# Editing a minibinder against a RidA family protein

The target is a RidA family protein from an Alphaproteobacteria bacterium, and the sequence used may be just one domain of it. Its binding site combines a helical surface, partly hydrophobic and partly charged, with neighboring loops. The binder was an 85-residue miniprotein that faced this site mainly with its strands.

Target sequence: MTFKRISPPEMAEPIFNAYSHGIVIPPGCEVLFSSGQVGNRKDGTLPPDFGDQTRQVWDNILAILKAADMAVTDIIKVTQLIVGKDNFPKYVEIRKGYLAGHSPAMTGFFVPALVKPEMLVEVEIIAAKKR

Starting binder sequence: MKKVIISAVDDDGNRILNLSLISREKIVFKELDITDYDDPEEIADIMLEKVDKYLSDEEKKEIKKEIIELLNSDDPNPSEFELDR

This is the structural model for those sequences.
Amino acid sequence: MTFKRISPPEMAEPIFNAYSHGIVIPPGCEVLFSSGQVGNRKDGTLPPDFGDQTRQVWDNILAILKAADMAVTDIIKVTQLIVGKDNFPKYVEIRKGYLAGHSPAMTGFFVPALVKPEMLVEVEIIAAKKR
Amino acid sequence: MKKVIISAVDDDGNRILNLSLISREKIVFKELDITDYDDPEEIADIMLEKVDKYLSDEEKKEIKKEIIELLNSDDPNPSEFELDR
Repeated sequence: MTFKRISPPEMAEPIFNAYSHGIVIPPGCEVLFSSGQVGNRKDGTLPPDFGDQTRQVWDNILAILKAADMAVTDIIKVTQLIVGKDNFPKYVEIRKGYLAGHSPAMTGFFVPALVKPEMLVEVEIIAAKKR
Repeated sequence: MKKVIISAVDDDGNRILNLSLISREKIVFKELDITDYDDPEEIADIMLEKVDKYLSDEEKKEIKKEIIELLNSDDPNPSEFELDR
């Protein structure tokens, strides 16, 4: 069961229904806060390609969710930091595949750099699941 | 190699089946409004037609099984798995 999505009638609809204006969780949920994920592989290497980094970010997010016995549909908030505005359409395409129809609340920024100049994308999530 | 994610979500009174095929080369995402469908096998066949050109017969059989299992579940989590090379 998805949580309550907030859609005030006085506001414009979210663009392409890609996100929710707000999500309310019920009492008693377990809540997961992820660290920001960058595109590093298990061995610590970072692919140079933006698409490869973005897929690795989301694979890392899926791994964190799985370790918490949660799924992508338990995500309630996504915060995404992207270097280079020209990368945004590719980011959105990949994110759509991973979210698989789920529309959490979202915040996004273009930033001049992440903690290392070769890092092009960083994503953190909040997820919740009622047990 | 392809990663597959299958979900069924409620969107403002409609039930939507989603299928994502994720590879290094391509992301394929398809959705199907299943609100008025009753038969998981029919739903799976309709969805697989939307992605037919991206999949082998064996891959389609595996995805069909996962769609039917998801749709028959009382409280379905998304199905996530990798297809064989």

All structures and binding effects here are computed estimates that only experiments could confirm. Each trial edited the best design so far, called the parent, and was compared with it.

## Trial 1: K3E + F29V

This pair was predicted to bind much more weakly, so the starting design remained the parent. In strand 1, binder Lys3 had formed a salt bridge with target Asp59 and lain against Leu62 and Tyr98. In strand 3, Phe29 had covered target Lys96, Ala100 and Gly101. The variant had no reliable pose, and either the charge reversal or the lost ring could have been responsible.

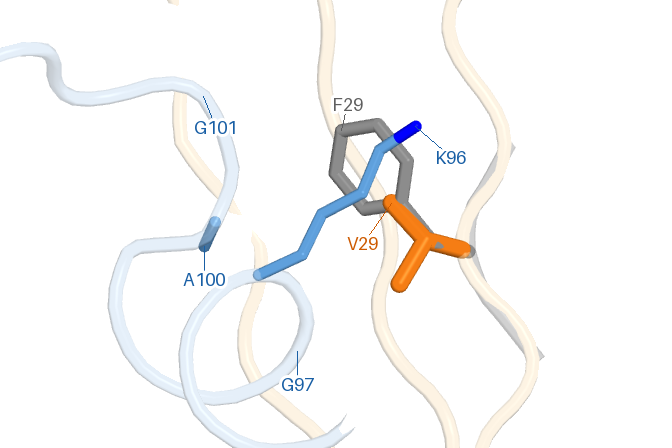
F29V, laid onto the parent's pose, near target Lys96, Gly97, Ala100 and Gly101, with the old side chain gray, the new one orange and target residues blue. Dashes in these pictures mark polar contacts in a single prediction; the text follows the consensus of the predictions, so the two can differ.

## Trial 2: D11K + N77D

The predicted effect was positive, and both edits were carried forward. Binder position 11, in strand 1, traded a salt bridge with target Arg5 for a hydrogen bond to the Gly101 backbone. Loop residue Asn77 had only grazed target Lys129, whereas Asp77 formed a salt bridge with it and touched Ala71. Together, these gains apparently outweighed the lost bridge and the new carboxylate's closeness to target Asp74.

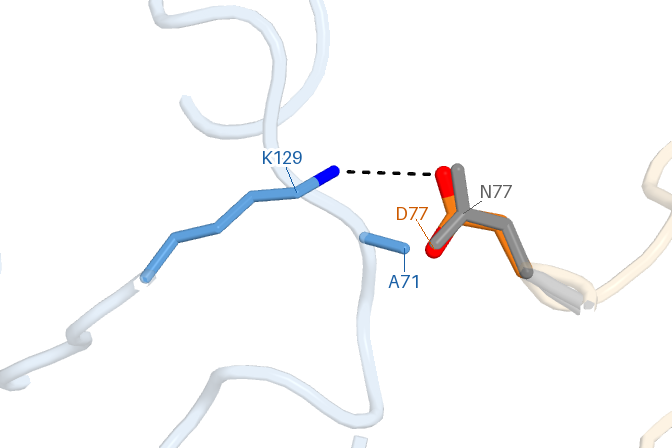
N77D beside target Ala71 and Lys129.

## Trial 3: I5Y + D77F

The variant came out far behind in the prediction and was dropped. Binder Ile5, in strand 1, had nestled against target Tyr98 and Ala100, where tyrosine may have been too bulky. Phe77 also removed the charge that paired with target Lys129. No dependable pose emerged to test either explanation.

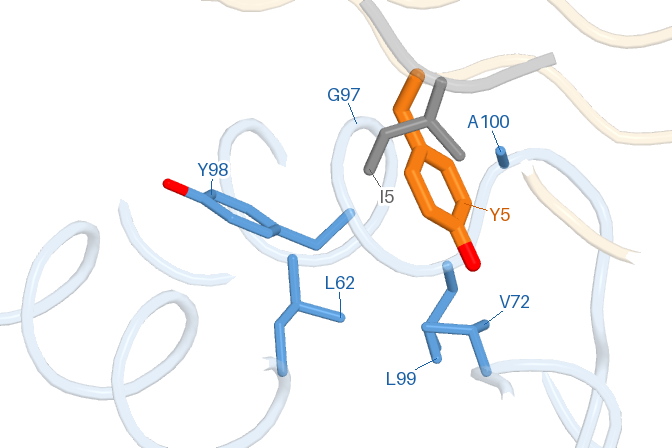
I5Y among target Leu62, Val72, Gly97, Tyr98, Leu99 and Ala100.

## Trial 4: K11E + F29D

These edits were predicted to bind much more weakly and were discarded, with the binder's placement left uncertain. Glutamate cannot donate the hydrogen bond that binder Lys11 gave to the target's Gly101 backbone. Aspartate at 29 put a charge where a ring had covered target Ala100 and Gly101, which probably made that surface costly to bury.

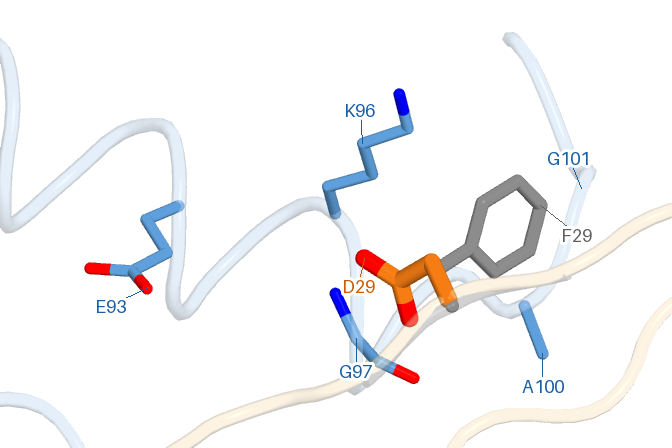
F29D, laid onto the parent's pose, near target Glu93, Lys96, Gly97, Ala100 and Gly101.

## Trial 5: I27V

The predicted effect was about neutral, so the parent stayed. One carbon smaller than isoleucine, binder Val27 in strand 3 still rested on target Glu93 and Ile94, although binder Arg24 stopped packing against target Asp52. The extra methyl group seemed dispensable.

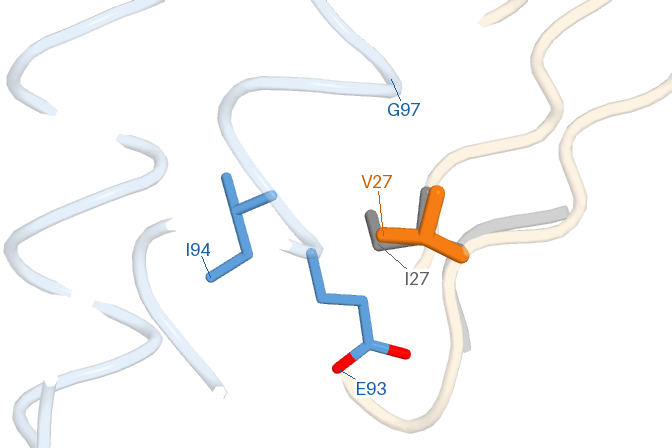
I27V beside target Glu93, Ile94 and Gly97.

## Trial 6: D10T + I22M

This combination came out behind in the prediction and was not kept. Binder position 10, in strand 1, made no lasting target contact either way. In strand 2, Met22 met target Gly97 and Tyr98, as Ile22 had. However, binder Arg24 lost its packing on target Asp52 and Arg55, and Phe29 drew away from Gly101. Replacing a branched, strand-favoring residue with flexible methionine may have loosened the fit.

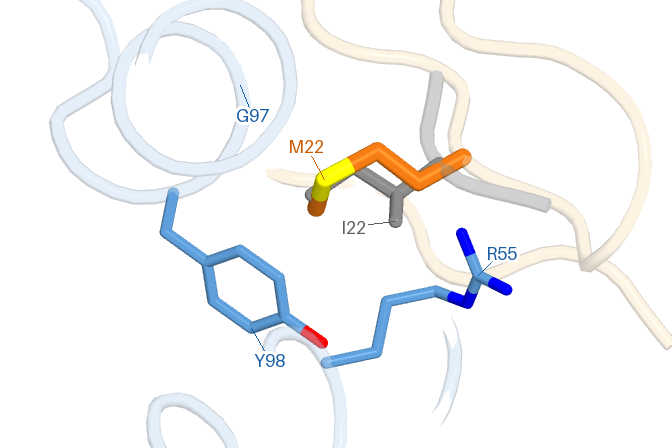
I22M near target Arg55, Gly97 and Tyr98.

## Trial 7: R24Y + E80Y

The variant was predicted to bind more weakly, leaving the parent in place. Binder loop residue 24 gave up its salt bridge with target Asp52, though it still touched that residue and made a backbone hydrogen bond with Arg55. In strand 4, Tyr80 lay against target Leu62, as Glu80 had, while binder Lys3 lost contact with Leu62 and Tyr98. A new hydrogen bond from binder Asn18 to the target's Ala100 backbone evidently did not compensate.

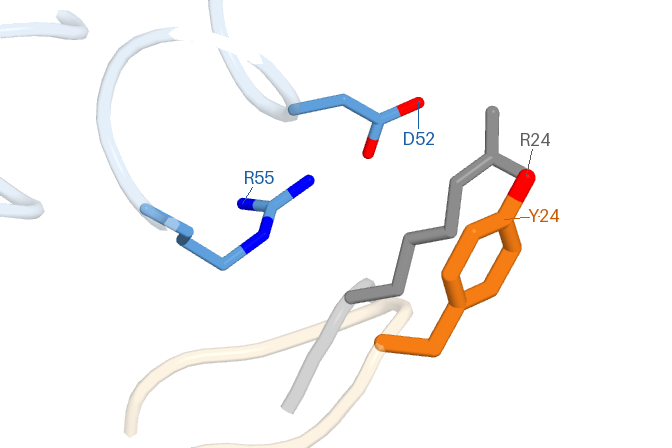
R24Y beside target Asp52 and Arg55.

## Trial 8: F29Y + D77L

The predicted effect was strongly negative, and neither edit was retained. Binder Tyr29 stayed on target Lys96 and Ala100 and hydrogen-bonded to the Gly101 backbone, and binder Asn18 again bonded to Ala100. But Leu77 found no steady partner, forfeiting the bridge to target Lys129, and binder Arg24 lost its packing. Those losses were plausible causes, though the added hydroxyl was never tested alone.

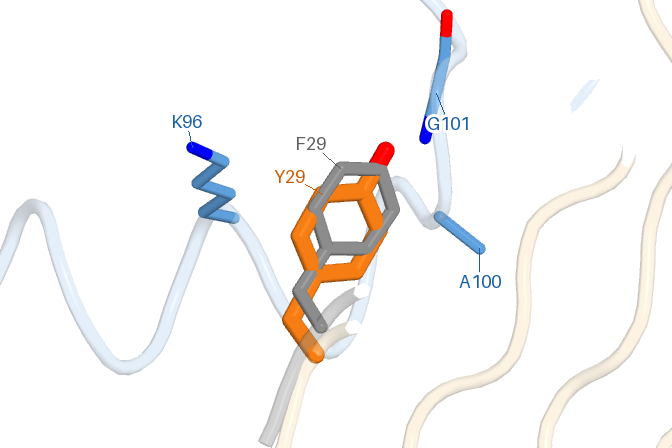
F29Y against target Lys96, Ala100 and Gly101.

## Trial 9: P78A

This single edit was predicted to bind more tightly and became part of the parent. Binder Pro78, in strand 4, had touched target Ala71, Val72 and Thr73, while alanine touched only Thr73. The adjoining loop rearranged: binder Asp75 took over the salt bridge with target Lys129, and Asp77 left target Ala71 and Asp74 to meet Thr73 and hydrogen-bond to the Met1 backbone. Removing proline's constraint probably let the loop keep a charge pair while escaping a repulsion.

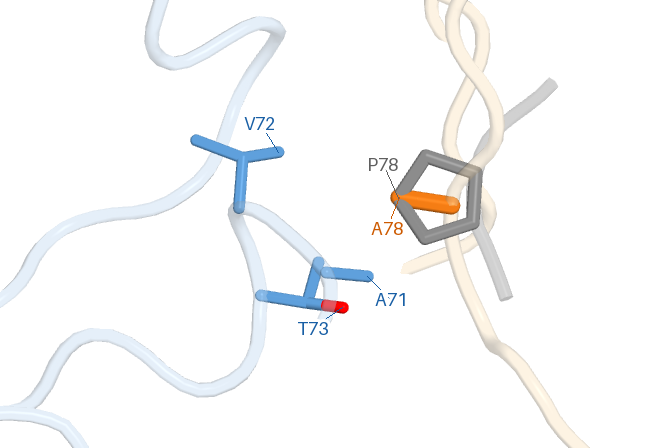
P78A near target Ala71, Val72 and Thr73.

## Trial 10: R24H + D77F

The pair came out far behind in the prediction and was set aside. Binder His24 replaced the salt bridge to target Asp52 with a hydrogen bond and made a backbone hydrogen bond with Arg55. Phe77 touched target Met1 and Thr73 but lost the hydrogen bond to Met1, and binder Asp75 parted from target Lys129. Losing two salt bridges likely cost more than the new contacts returned.

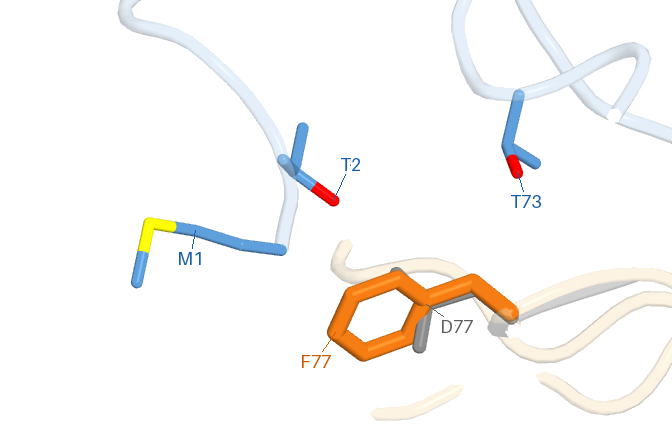
D77F near target Met1, Thr2 and Thr73.

## Trial 11: I27R

Arginine here was predicted to bind much more weakly, so the parent was unchanged. Binder Ile27 had rested on target Glu93 and Ile94, and the variant could not be placed with confidence. Although a nearby glutamate might seem to invite a positive charge, this spot apparently suited a compact hydrophobic side chain.

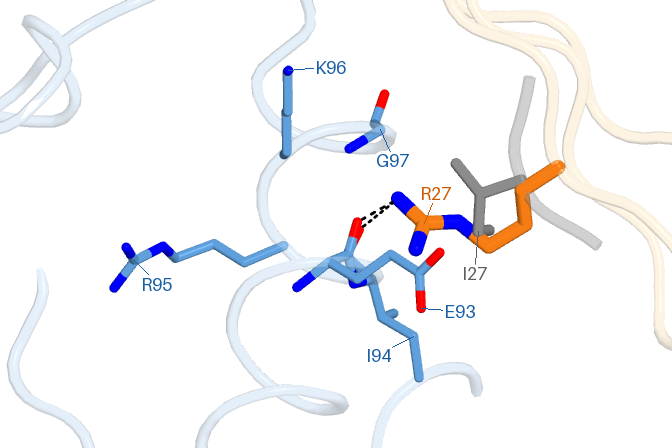
I27R beside target Glu93, Ile94, Arg95, Lys96 and Gly97.

## Trial 12: V9I + I27V

The variant came out ahead in the prediction, and both edits entered the parent. Binder Val9, in strand 1, had only brushed target Thr73 and Gly101, whereas the longer Ile9 settled against both and reached His102. Val27 kept only target Glu93, binder Ile22 gained target Arg55, and Arg24 stopped packing on Asp52. Since I27V alone had been neutral in an earlier parent, better filling at position 9 was the likelier source of the gain.

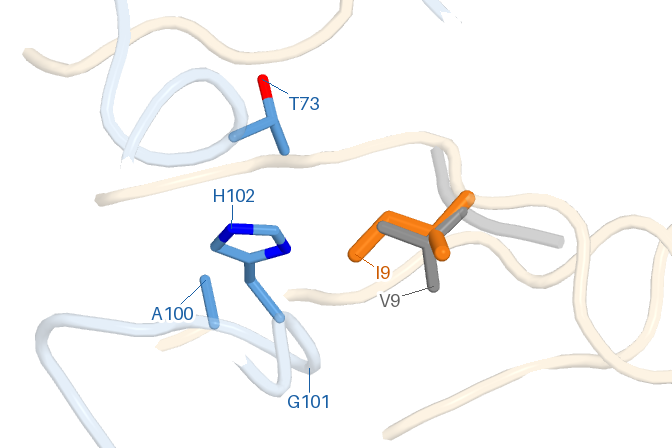
V9I against target Thr73, Ala100, Gly101 and His102.

## Trial 13: S20D + D75Q

The predicted effect was strongly negative, and the edits were dropped. Binder Ser20, in strand 2, had sat against target Gly97 and hydrogen-bonded to its backbone. Aspartate is larger and cannot donate to a backbone carbonyl, while neutral Gln75 could not keep the salt bridge with target Lys129. With no trustworthy pose, both remained possible causes.

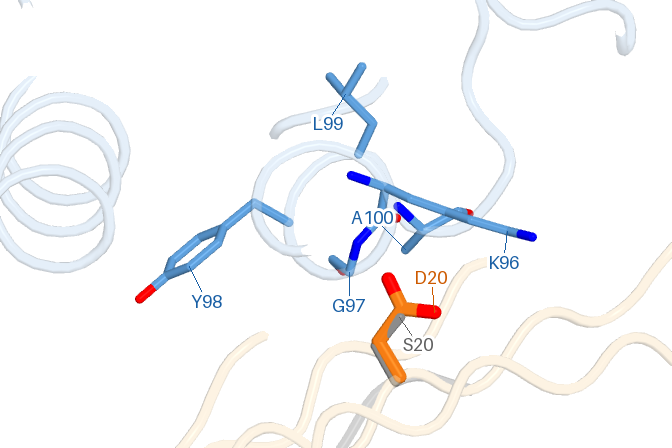
S20D, laid onto the parent's pose, near target Lys96, Gly97, Tyr98, Leu99 and Ala100.

## Trial 14: V27K + D77S

This variant was predicted to bind much more weakly and was not carried forward. Binder Lys27 touched target Glu93, as valine had, without forming a salt bridge. Ser77 hydrogen-bonded to target Thr73 instead of Met1. Although binder Asn18 regained its bond to target Ala100, the fit seemed to loosen widely, with binder Asp75, Arg24 and Phe29 losing their respective bridge or packing with target Lys129, Arg55 and Gly101.

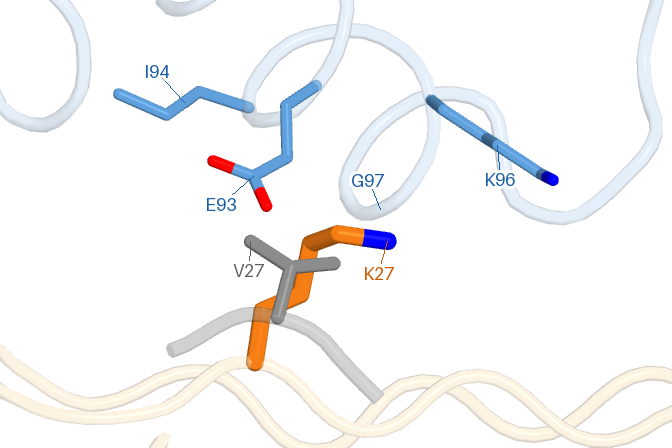
V27K near target Glu93, Ile94, Lys96 and Gly97.

## Trial 15: V27R + F29W

The pair came out far behind in the prediction, so the parent stood. Binder Arg27 touched target Ile94 instead of Glu93 and approached the like-charged Arg55, which lost its packing with binder Ile22 and Arg24. Trp29 kept target Lys96 and Gly101 but lost Ala100, to which binder Asn18 now hydrogen-bonded. Given trial 11, arginine may have been enough to explain the decline.

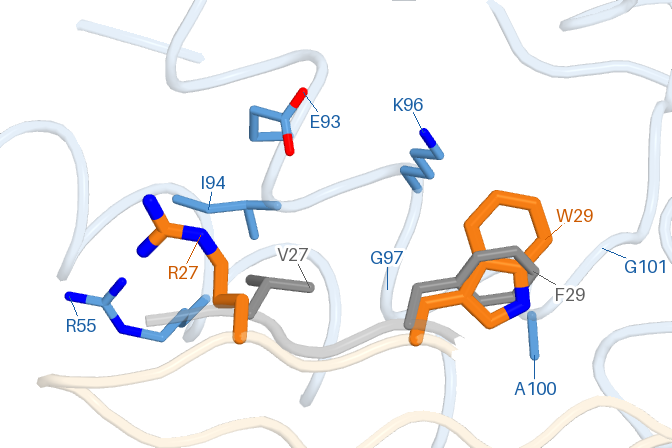
F29W and V27R with target Arg55, Glu93, Ile94, Lys96, Gly97, Ala100 and Gly101.

## Trial 16: S7M + S20A

The predicted effect was strongly negative, and both serines were retained. Binder Ser7, in strand 1, and Ser20 had hydrogen-bonded to the target backbone at Ala100 and Gly97, and both bonds disappeared. Ala20 still touched Gly97, and Asn18 again bonded to Ala100. Met7 reached target Val72, Thr73, Ala100 and His102 but seemingly displaced binder Ile9, which lost its packing.

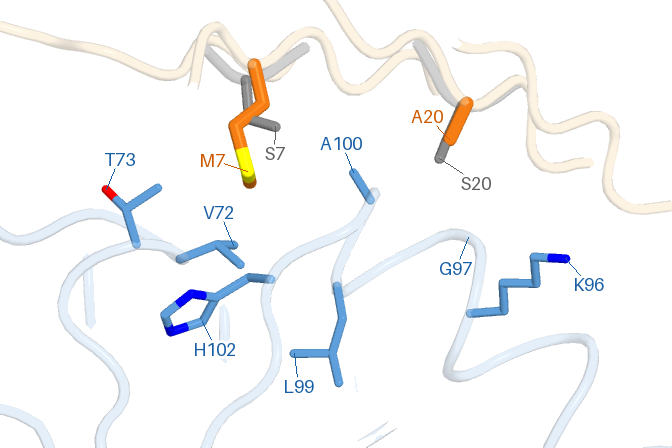
S7M and S20A with target Val72, Thr73, Lys96, Gly97, Leu99, Ala100 and His102.

## Trial 17: E80I

Isoleucine was predicted to bind more weakly and was not adopted. Like binder Glu80, it lay against target Leu62, so the greasier side chain gained no new partner. Binder Asp77 also left target Thr73 and moved toward the like-charged Asp74, an indirect change that may explain the loss.

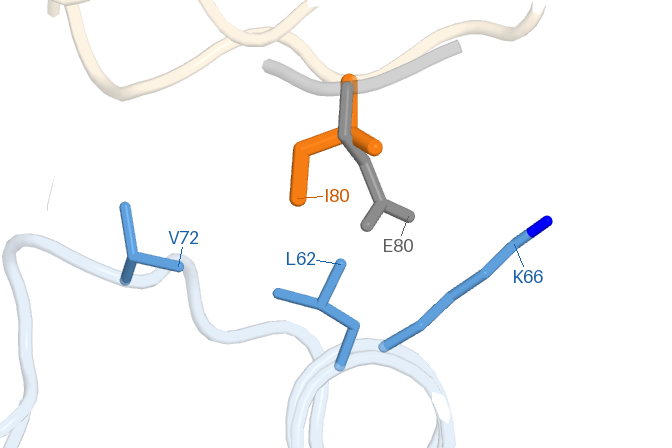
E80I near target Leu62, Lys66 and Val72.

## Trial 18: N18Q + F29I

This variant came out behind in the prediction and was not kept. In strand 2, binder Gln18 preserved the contact with target Ala100 and added a hydrogen bond to the Gly101 backbone. Ile29 touched target Lys96 and Gly97 but no longer covered Ala100 and Gly101, and binder Glu82 neared the like-charged target Asp59. The lost ring coverage was a plausible cause, though it was not isolated.

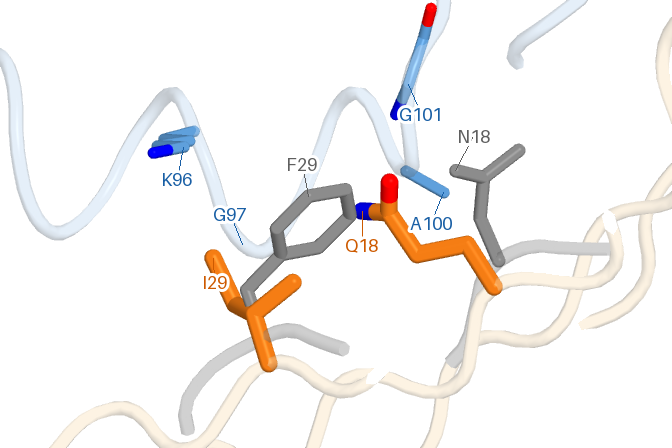
F29I and N18Q near target Lys96, Gly97, Ala100 and Gly101.

## What this target wants from a binder

The best design came from trial 12 and carried V9I + D11K + I27V + N77D + P78A. It was predicted to bind much more tightly than the start, with a confidently modelled interface.

Final binder sequence: MKKVIISAIDKDGNRILNLSLISREKVVFKELDITDYDDPEEIADIMLEKVDKYLSDEEKKEIKKEIIELLNSDDPDASEFELDR

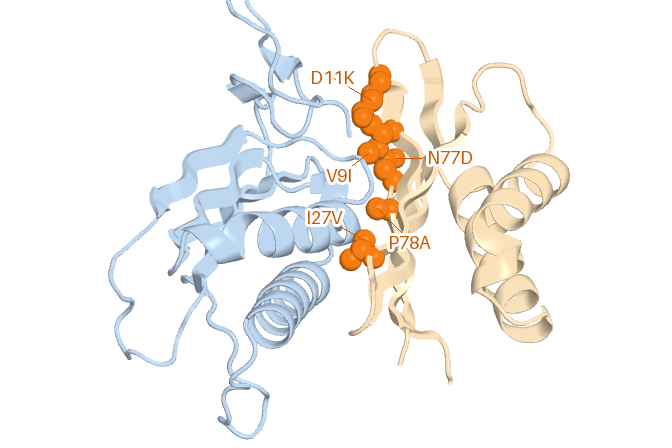
The whole final complex, with the target pale blue, the binder pale orange and side chains that differ from the start as orange spheres.

The predictions favor a close fit over target Gly97, Tyr98, Ala100 and Gly101. Binder Ile5, Ile22 and Phe29 supply hydrophobic cover, Ser7 and Ser20 hydrogen-bond to the backbone, and Ile9 fills the space by target Thr73 and His102. Position 27 suits valine or isoleucine.

Around that center, they favor complementary charges: binder Lys3 with target Asp59, Arg24 with Asp52, and Asp75 with Lys129. Alanine at 78 appears to help position the loop carrying Asp75 and Asp77, and glutamate is preferred to isoleucine at 80.

The clearest thing to avoid is a long, positive side chain at 27. Variants that replaced Phe29, Arg24, Asp77 or the two serines also fell behind in the prediction, although each carried two edits, so individual blame is uncertain. Added bulk or an extra hydrogen bond did not rescue designs that disturbed the existing fit.